The target is a LytTr DNA-binding domain-containing protein from Sphingobacteriaceae.

Target sequence: MKIRKDMNALIIAQEISESRNQETMRGTENHIFIRDTNVIRRLKLDDILFAEAMGDYVKLHTQEKLYAIHTKLKTVEERLPSCSFLRIHRSYIVALNKIDTFQGGSLQIGSRFLPVSDTYKKILNVRMNIL

Starting nanobody, numbered sequentially rather than by an antibody scheme: QVQLVESGGGLVQTGDSLRLSCAASGRTSSIATLGWFRQAPGKERELVAAINWDGSGTYYADFAKGRFTISRDNAKNMLYLRMSSLKPEDTAVYYCAASRDGVISIKAGEYDYWGQGTQVTVSS

Predicted complex (target, then binder):
Amino acid sequence: MKIRKDMNALIIAQEISESRNQETMRGTENHIFIRDTNVIRRLKLDDILFAEAMGDYVKLHTQEKLYAIHTKLKTVEERLPSCSFLRIHRSYIVALNKIDTFQGGSLQIGSRFLPVSDTYKKILNVRMNIL
Amino acid sequence: QVQLVESGGGLVQTGDSLRLSCAASGRTSSIATLGWFRQAPGKERELVAAINWDGSGTYYADFAKGRFTISRDNAKNMLYLRMSSLKPEDTAVYYCAASRDGVISIKAGEYDYWGQGTQVTVSS
Repeated sequence: MKIRKDMNALIIAQEISESRNQETMRGTENHIFIRDTNVIRRLKLDDILFAEAMGDYVKLHTQEKLYAIHTKLKTVEERLPSCSFLRIHRSYIVALNKIDTFQGGSLQIGSRFLPVSDTYKKILNVRMNIL
Repeated sequence: QVQLVESGGGLVQTGDSLRLSCAASGRTSSIATLGWFRQAPGKERELVAAINWDGSGTYYADFAKGRFTISRDNAKNMLYLRMSSLKPEDTAVYYCAASRDGVISIKAGEYDYWGQGTQVTVSS
């Protein structure tokens, strides 16, 4: 009967739309929101070079600007996608696709050299796509 | 506030060695990175060597590798640069610099504290 088929098609369309909305929310997230002073600011994940713990703040180093947010490094580690970011030190999280060199326990991002703790060296080597 | 005071500069001949010292005072517990920069006349300051204060890493510029050694004495709040096999190209004012960040940077603008500099002149 046409009415029953139309209702089934509508139900399927709604399920597809909800699945796409869920997938869109999960698969297209390319940003995070931070509290920058009195402003909630959108920050593209691709702009983040590394995060640095400093007292009660985490400094997010980006290509253009430094943002200090009142949070713990562990919270930042949990919120950043683990496929793209890795903790390398009690004080540092890096964007894997921003690493220029790694030698002698230090990794380079642009003009910056960050220490890698012994605890994290094995996982860093695994996560780097070394030929 | 942190104050940095360099000493040990002077006039030496090609091939000589020289040891620079930098004394840190004030709120030194806030220091995470220390380094030596140099500036020759008409040139920008360039990083020579740097060290994380906790011992986690060191950096040497290519021209310094094999000839210069950076070291620290945390108990005395001292930073050292031993320079050997000196060349006329090493003639410059040498600056001690410190940062509150544990990130070593080759950019001078990322350092929070600076000494007044000590002249090193290497004659032919």

Every structure and binding outcome here comes from prediction, and none has been measured.

Problem: In the binder's CDR3 loop, Gly102 grazes the target's Glu52, Tyr92 and Pro115, while Ser105 brushes target Ser111 and Arg112. Would G102P+S105Y be predicted to bind less well than the starting design?

Solution: Yes, less well, so the start remains the running best. No reliable binding arrangement emerges. Proline may restrict the loop, or tyrosine may crowd it, but the two effects cannot be separated.

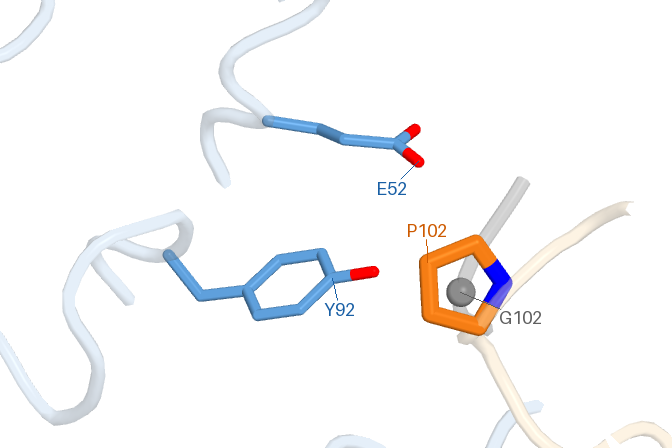
G102P beside target Glu52 and Tyr92, with the old residue in gray, the new in orange and the target's in blue. Each close-up shows one of several predicted models, with close polar atoms joined by dashes; some don't hold up in repeat predictions, and the text doesn't count them.

Problem: Binder Gly57, in CDR2, has no lasting target contact. Asp101, in CDR3, forms a salt bridge with target Lys59 but lies near the similarly charged Glu52. What is the expected binding outcome of G57D+D101N?

Solution: Probably diminished binding. The design cannot be placed on the target with confidence, so contacts do not reveal which mutation is responsible.

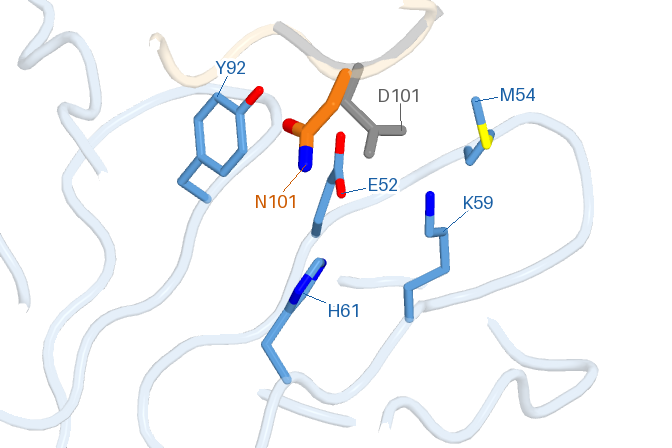
D101N, laid onto the earlier design's pose, among target Glu52, Met54, Lys59, His61 and Tyr92.

Problem: Binder Ile106, in CDR3, rests against target Ser111, and their backbones share a hydrogen bond. Is I106L predicted to be worse at binding than the running best?

Solution: No, it is predicted to be far better, and it becomes the running best. Leucine keeps both contacts and also reaches target Phe113, perhaps because its branch lies farther from the backbone. The binder's Gly102 gains a backbone hydrogen bond to target Glu52, although its Val103 and Glu110 lose their packing against target Leu114 and Arg112, respectively.

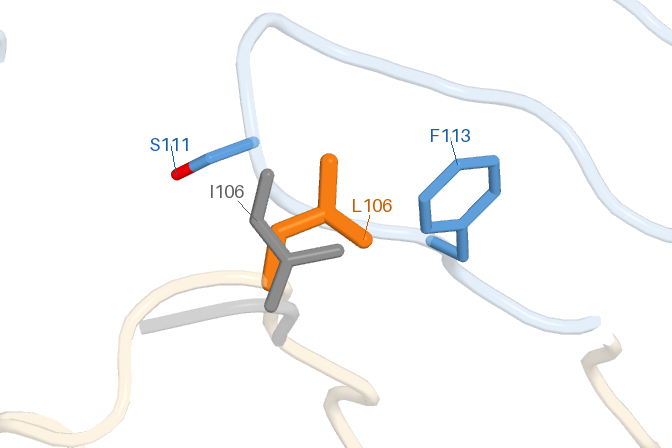
I106L beside target Ser111 and Phe113.

Problem: Binder Tyr59, in CDR2, lies against target Phe113. Would Y59H be expected to bind less well than the running best?

Solution: No, about as well, and the running best keeps its tyrosine. Histidine also meets Phe113, which suggests that a smaller ring is enough for this contact.

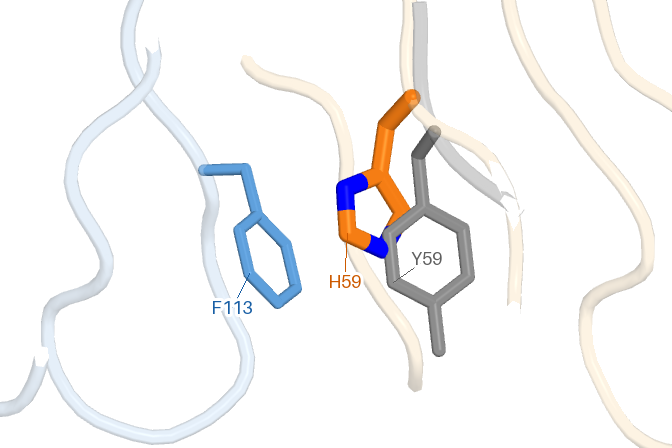
Y59H next to target Phe113.

Problem: Binder Tyr59 still leans on target Phe113, and binder Ser105 only skims target Ser111 and Arg112. What is the expected outcome of Y59H+S105A?

Solution: Probably diminished binding. Both new residues keep the old contacts, which leaves the loss unexplained. Since Y59H alone makes little difference, S105A is the likely cause; the serine hydroxyl may help maintain the loop's shape.

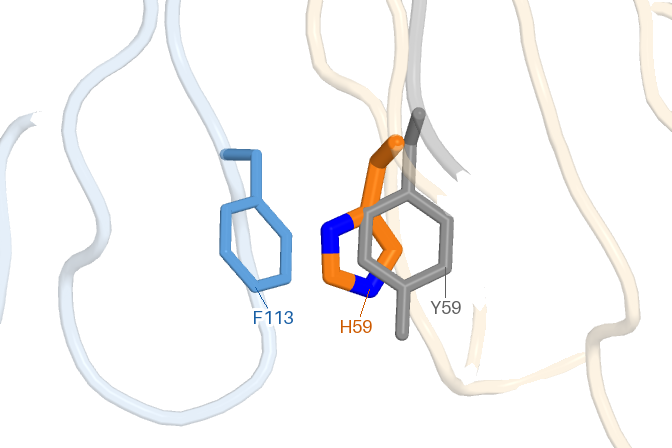
The Y59H mutation of this pair, with target Phe113.

Problem: The backbone of binder Gly102 now hydrogen-bonds to target Glu52 and Tyr92. Binder Leu106 touches target Ser111 and Phe113, with a backbone bond to the former. Is G102L+L106K predicted to be worse than the running best?

Solution: No, its predicted binding is better, and both mutations are carried forward. Leu102 trades the glycine's hydrogen bonds for packing against target Tyr92 and Pro115. Lys106 keeps the backbone bond and the contact with Phe113, which binder Ile104 now also presses against. Added nonpolar contact may explain the gain, though neither mutation can be credited alone.

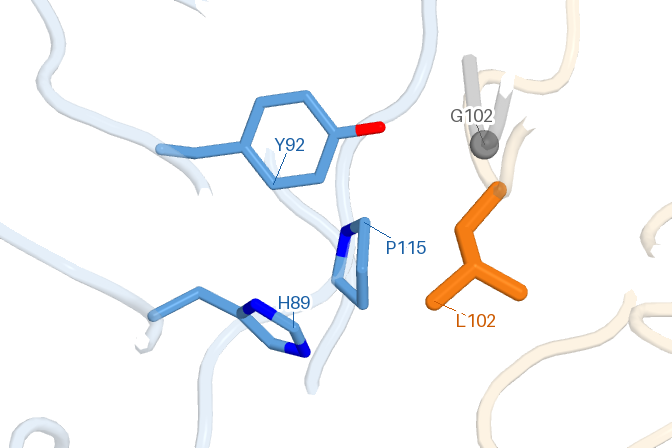
G102L among target His89, Tyr92 and Pro115.

Problem: Binder Gly57 now lies just within reach of the target's Ser106. Would G57A be predicted to bind less well than the running best?

Solution: Yes, far less well. The model finds no convincing way to seat this design. Glycine may allow a backbone turn or a close approach that even a methyl group disturbs, which would also fit the loss with G57D+D101N.

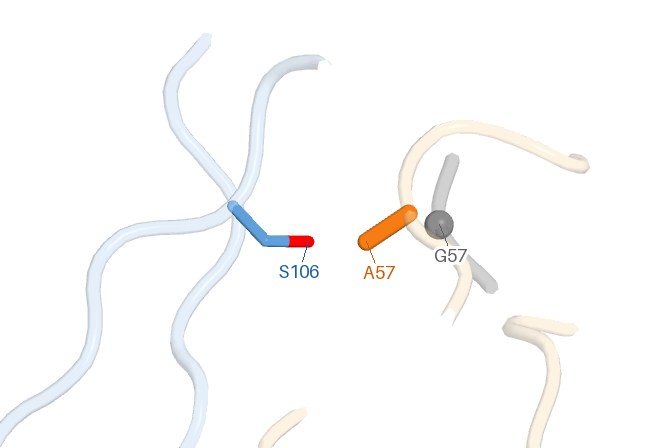
G57A near target Ser106.

Problem: Binder Val103, in CDR3, nestles among target Phe50, Tyr92 and Arg112. What is the expected binding outcome of V103L?

Solution: Probably greatly diminished binding. There is no dependable complex to inspect. Leucine is just as nonpolar but longer, so a plausible inference is that this hollow has little room to spare.

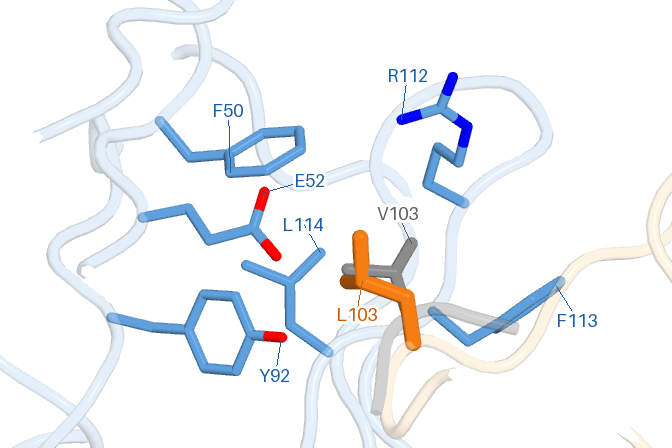
V103L amid target Phe50, Glu52, Tyr92, Arg112, Phe113 and Leu114.

Problem: Binder Ile104 lies against target Phe113, and a hydrogen bond joins their backbones. Is I104A predicted to be worse at binding than the running best?

Solution: Yes, far worse. Alanine nevertheless keeps both contacts. Elsewhere, binder Tyr59 and Val103 gain packing against target Ser106 and Leu114, respectively, binder Lys65 hydrogen-bonds to target Gln103, and binder Asp101 loses its packing against target Glu52. These shifts do not readily explain the drop, but a methyl group presumably buries much less surface than isoleucine.

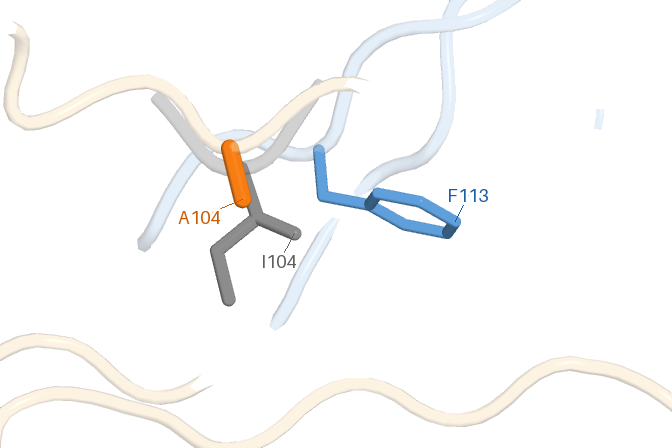
I104A beside target Phe113.

Problem: Binder Asp101 sits against target Glu52, acid beside acid, and binder Leu102 covers target Tyr92 and Pro115. Would D101Y+L102F be expected to bind less well than the running best?

Solution: Yes, much less well, and its position on the target is uncertain. Two adjacent aromatic rings may be too bulky here, although either one could be responsible.

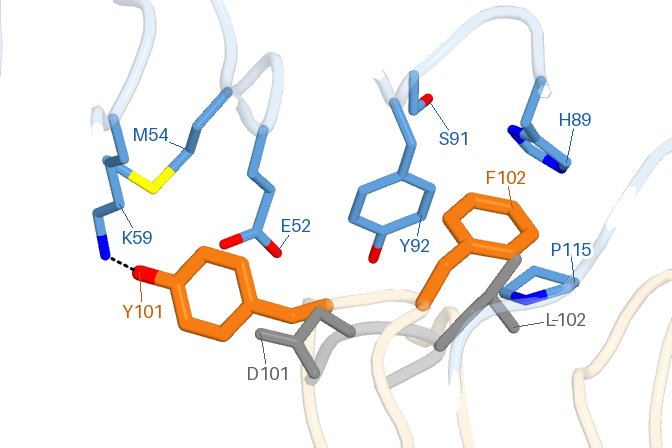
D101Y+L102F with target residues including Glu52, Met54, His89, Tyr92 and Pro115.

Problem: Binder Tyr59 contacts target Phe113, while binder Asp101 still holds its negative charge against target Glu52. What is the expected outcome of Y59H+D101S?

Solution: Probably greatly improved binding, and this design becomes the running best. His59 keeps the ring contact, Ser101 hydrogen-bonds to Glu52, and binder Val103 reaches target Leu114 again. Replacing charge repulsion with a hydrogen bond is the likely benefit, since Y59H alone changes little in an earlier design, though D101S is not tested by itself.

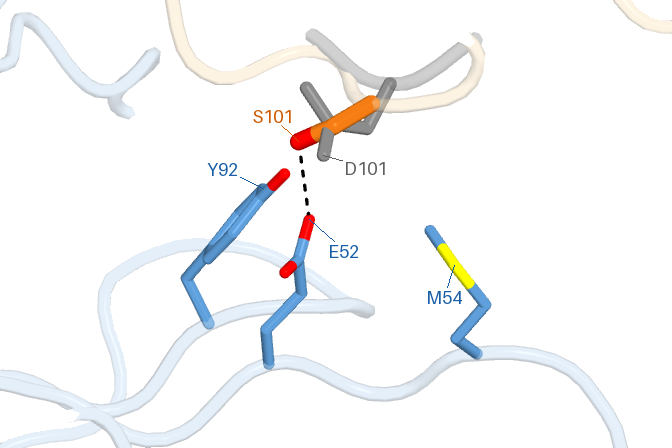
D101S beside target Glu52, Met54 and Tyr92.

Problem: Binder Leu102 rests on target Tyr92 and Pro115, and its backbone now hydrogen-bonds to that tyrosine. Is L102I predicted to be worse than the running best?

Solution: Yes, far worse. Isoleucine touches the same two residues, but the hydrogen bond disappears. Branching next to the backbone may push the loop out of the geometry that bond needs.

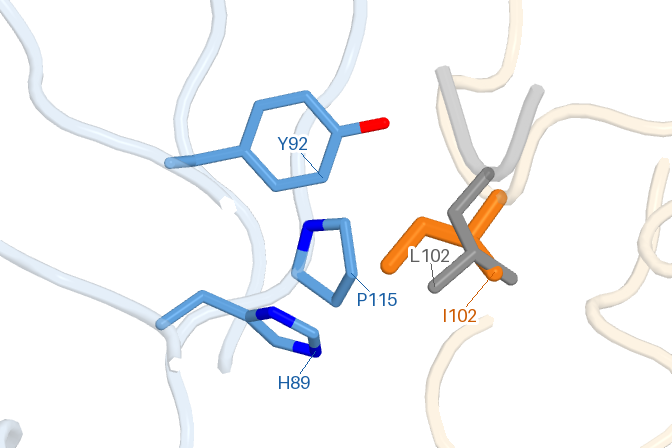
L102I among target His89, Tyr92 and Pro115.

Problem: Binder Ser101 hydrogen-bonds to target Glu52. Binder Lys106 lies along target Ser111 and Phe113 and bonds to the backbone of Ser111. Would S101R+K106H be predicted to bind less well than the running best?

Solution: Yes, far less well. Arg101 forms a salt bridge with Glu52 and touches target Met54, but also approaches the positive target Arg112. His106 keeps the backbone bond and the Phe113 contact, without packing against Ser111. Binder Leu102 loses its bond to target Tyr92, and binder Ile104 its packing against Phe113. Repulsion and disturbed neighbors may together outweigh the new salt bridge.

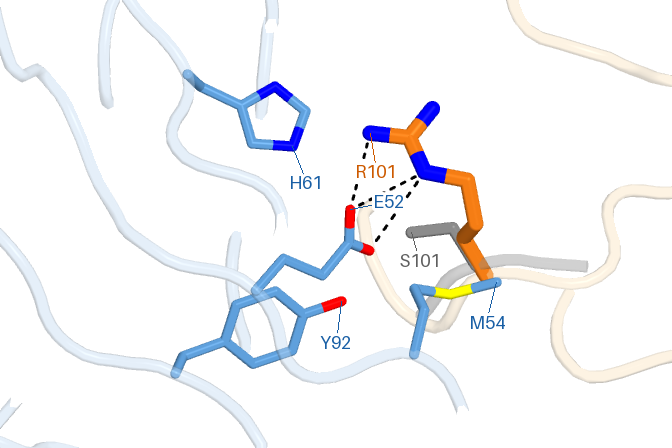
S101R with target Glu52, Met54, His61 and Tyr92.

Problem: Binder Val103 fits among target Phe50, Tyr92, Arg112 and Leu114, with a backbone hydrogen bond to Tyr92. Binder Lys106 meets target Ser111 and Phe113. What is the expected outcome of V103P+K106S?

Solution: Probably greatly diminished binding. Pro103 leaves Tyr92 and bonds through its backbone to Arg112, while the new serine keeps the Ser111 backbone bond and the Phe113 contact. Binder Leu102 also parts from Tyr92, and binder Ser101 loses its bond to target Glu52. New hydrogen bonds from binder His59 and Lys65 to target Ser106 and Gln103, respectively, apparently cannot make up for this loosening of CDR3.

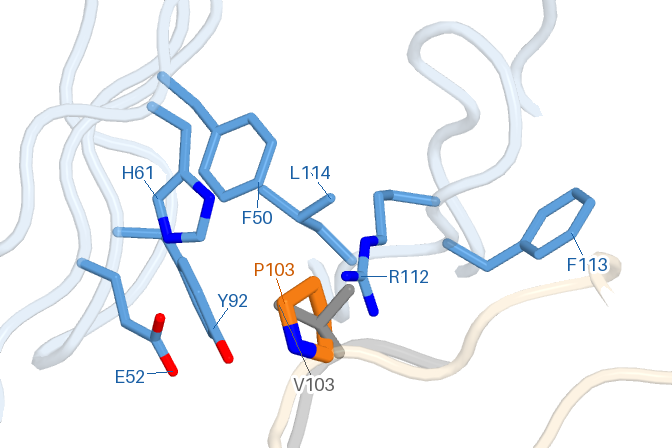
V103P with target residues including Phe50, Tyr92, Arg112 and Leu114.

Problem: Binder Val103 occupies the hollow by target Phe50 and Tyr92, and its neighbor Ile104 holds target Phe113 through packing and a backbone bond. Is V103L+I104T predicted to be worse than the running best?

Solution: Yes, far worse, with no trustworthy placement on the target. V103L is damaging by itself in an earlier design and may suffice here, so the effect of the more polar threonine remains unknown.

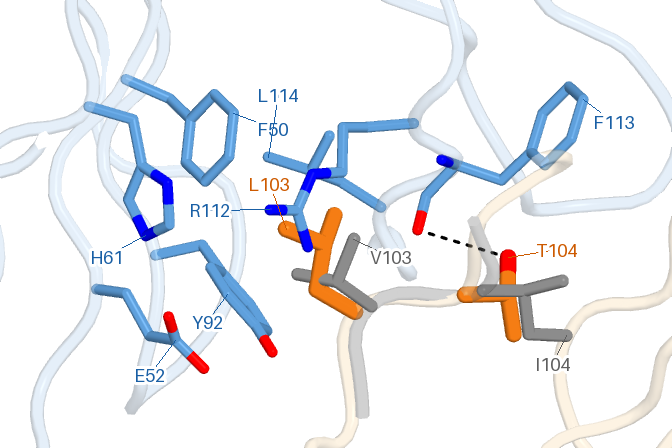
V103L+I104T with target residues including Phe50, Tyr92, Arg112, Phe113 and Leu114.

Problem: Binder Arg100, in CDR3, makes only glancing contact with target Met54, whereas binder Ile104 lies against target Phe113. Would R100H+I104R be expected to bind less well than the running best?

Solution: Yes, much less well. The prediction settles on no clear complex. A long, charged side chain may be a poor substitute for isoleucine's nonpolar packing, but R100H could contribute too.

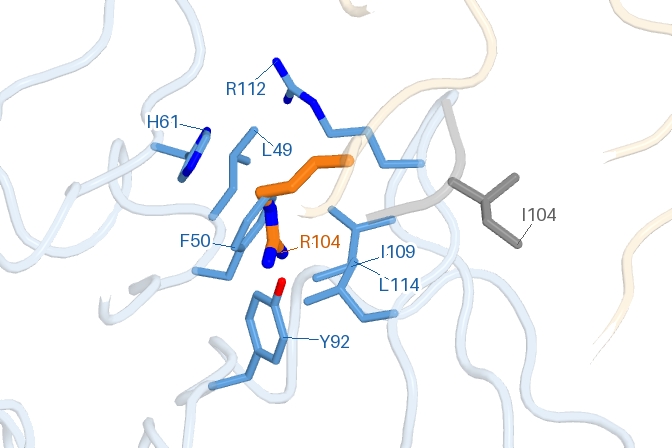
I104R, laid onto the earlier design's pose, with target residues including Phe50, Tyr92, Ile109, Arg112 and Leu114.

Problem: Binder Ile104 and Lys106 pair their backbones with target Phe113 and Ser111, respectively, and both touch Phe113. What is the expected binding outcome of I104E+K106S?

Solution: Probably greatly diminished binding, and the design has no well-defined position on the target. Burying a glutamate could be costly, and serine lacks lysine's long carbon chain, but their shares of the loss are unresolved.

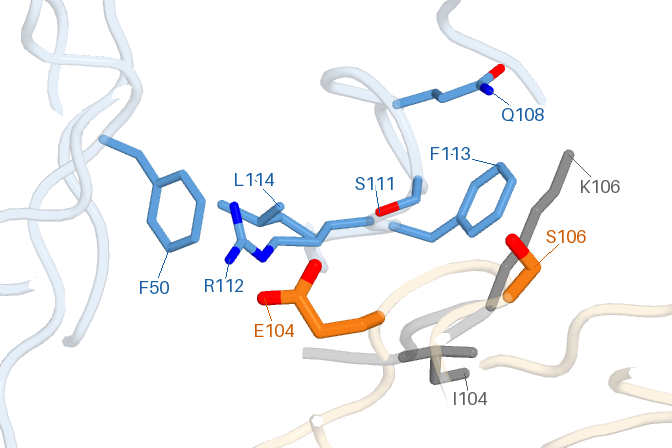
I104E+K106S near target Phe50, Gln108, Ser111, Arg112, Phe113 and Leu114.

Problem: Binder Ser105 has only faint contact with target Ser111 and Arg112. Is S105V predicted to be worse at binding than the running best?

Solution: Yes, far worse. Valine settles against Arg112, but binder Lys106 loses its backbone bond to Ser111, and both it and binder Lys107 stop packing there. Since the smaller alanine also appears harmful, bulk alone is an unlikely explanation; serine may support the local loop conformation.

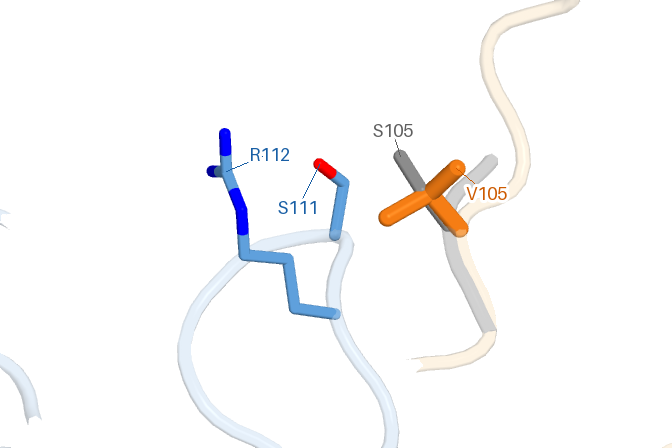
S105V beside target Ser111 and Arg112.

The best design overall carries Y59H+D101S+G102L+I106K. It is predicted to bind far better than the start, and its interface is modelled with confidence.

Final sequence: QVQLVESGGGLVQTGDSLRLSCAASGRTSSIATLGWFRQAPGKERELVAAINWDGSGTHYADFAKGRFTISRDNAKNMLYLRMSSLKPEDTAVYYCAASRSLVISKKAGEYDYWGQGTQVTVSS

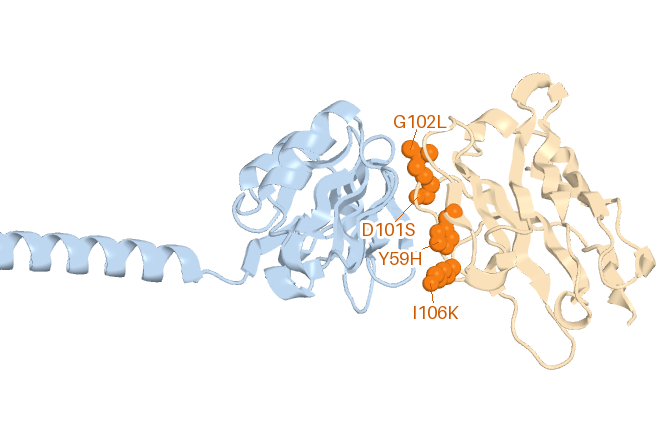
The whole final complex, with the target in pale blue, the binder in pale orange and the side chains that differ from the start as orange spheres.

What, then, does this target want? The predictions favor a CDR3 that runs along target residues 111 to 115, held by backbone hydrogen bonds from binder positions 104 and 106 to target Phe113 and Ser111. They favor a closely fitted nonpolar center: binder Leu102 on target Tyr92 and Pro115, Val103 among target Phe50, Tyr92, Arg112 and Leu114, and Ile104 against target Phe113. Binder position 106 does well with leucine or, alongside Leu102, lysine, both of which reach that same ring.

Around this center, the predictions favor a small, neutral hydrogen-bonding residue at binder position 101, facing target Glu52, and accept tyrosine or histidine at position 59. Binder Lys107 touches target Ser111 and binder Glu110 forms a salt bridge with target Arg112, though neither is tested by mutation. The predictions argue against bulky replacements at 101, reshaping the side chains at 102 and 103, and shrinking or charging 104, although some of that evidence comes from paired mutations. They also favor keeping the binder's Gly57 and Ser105, however little of the target these residues touch.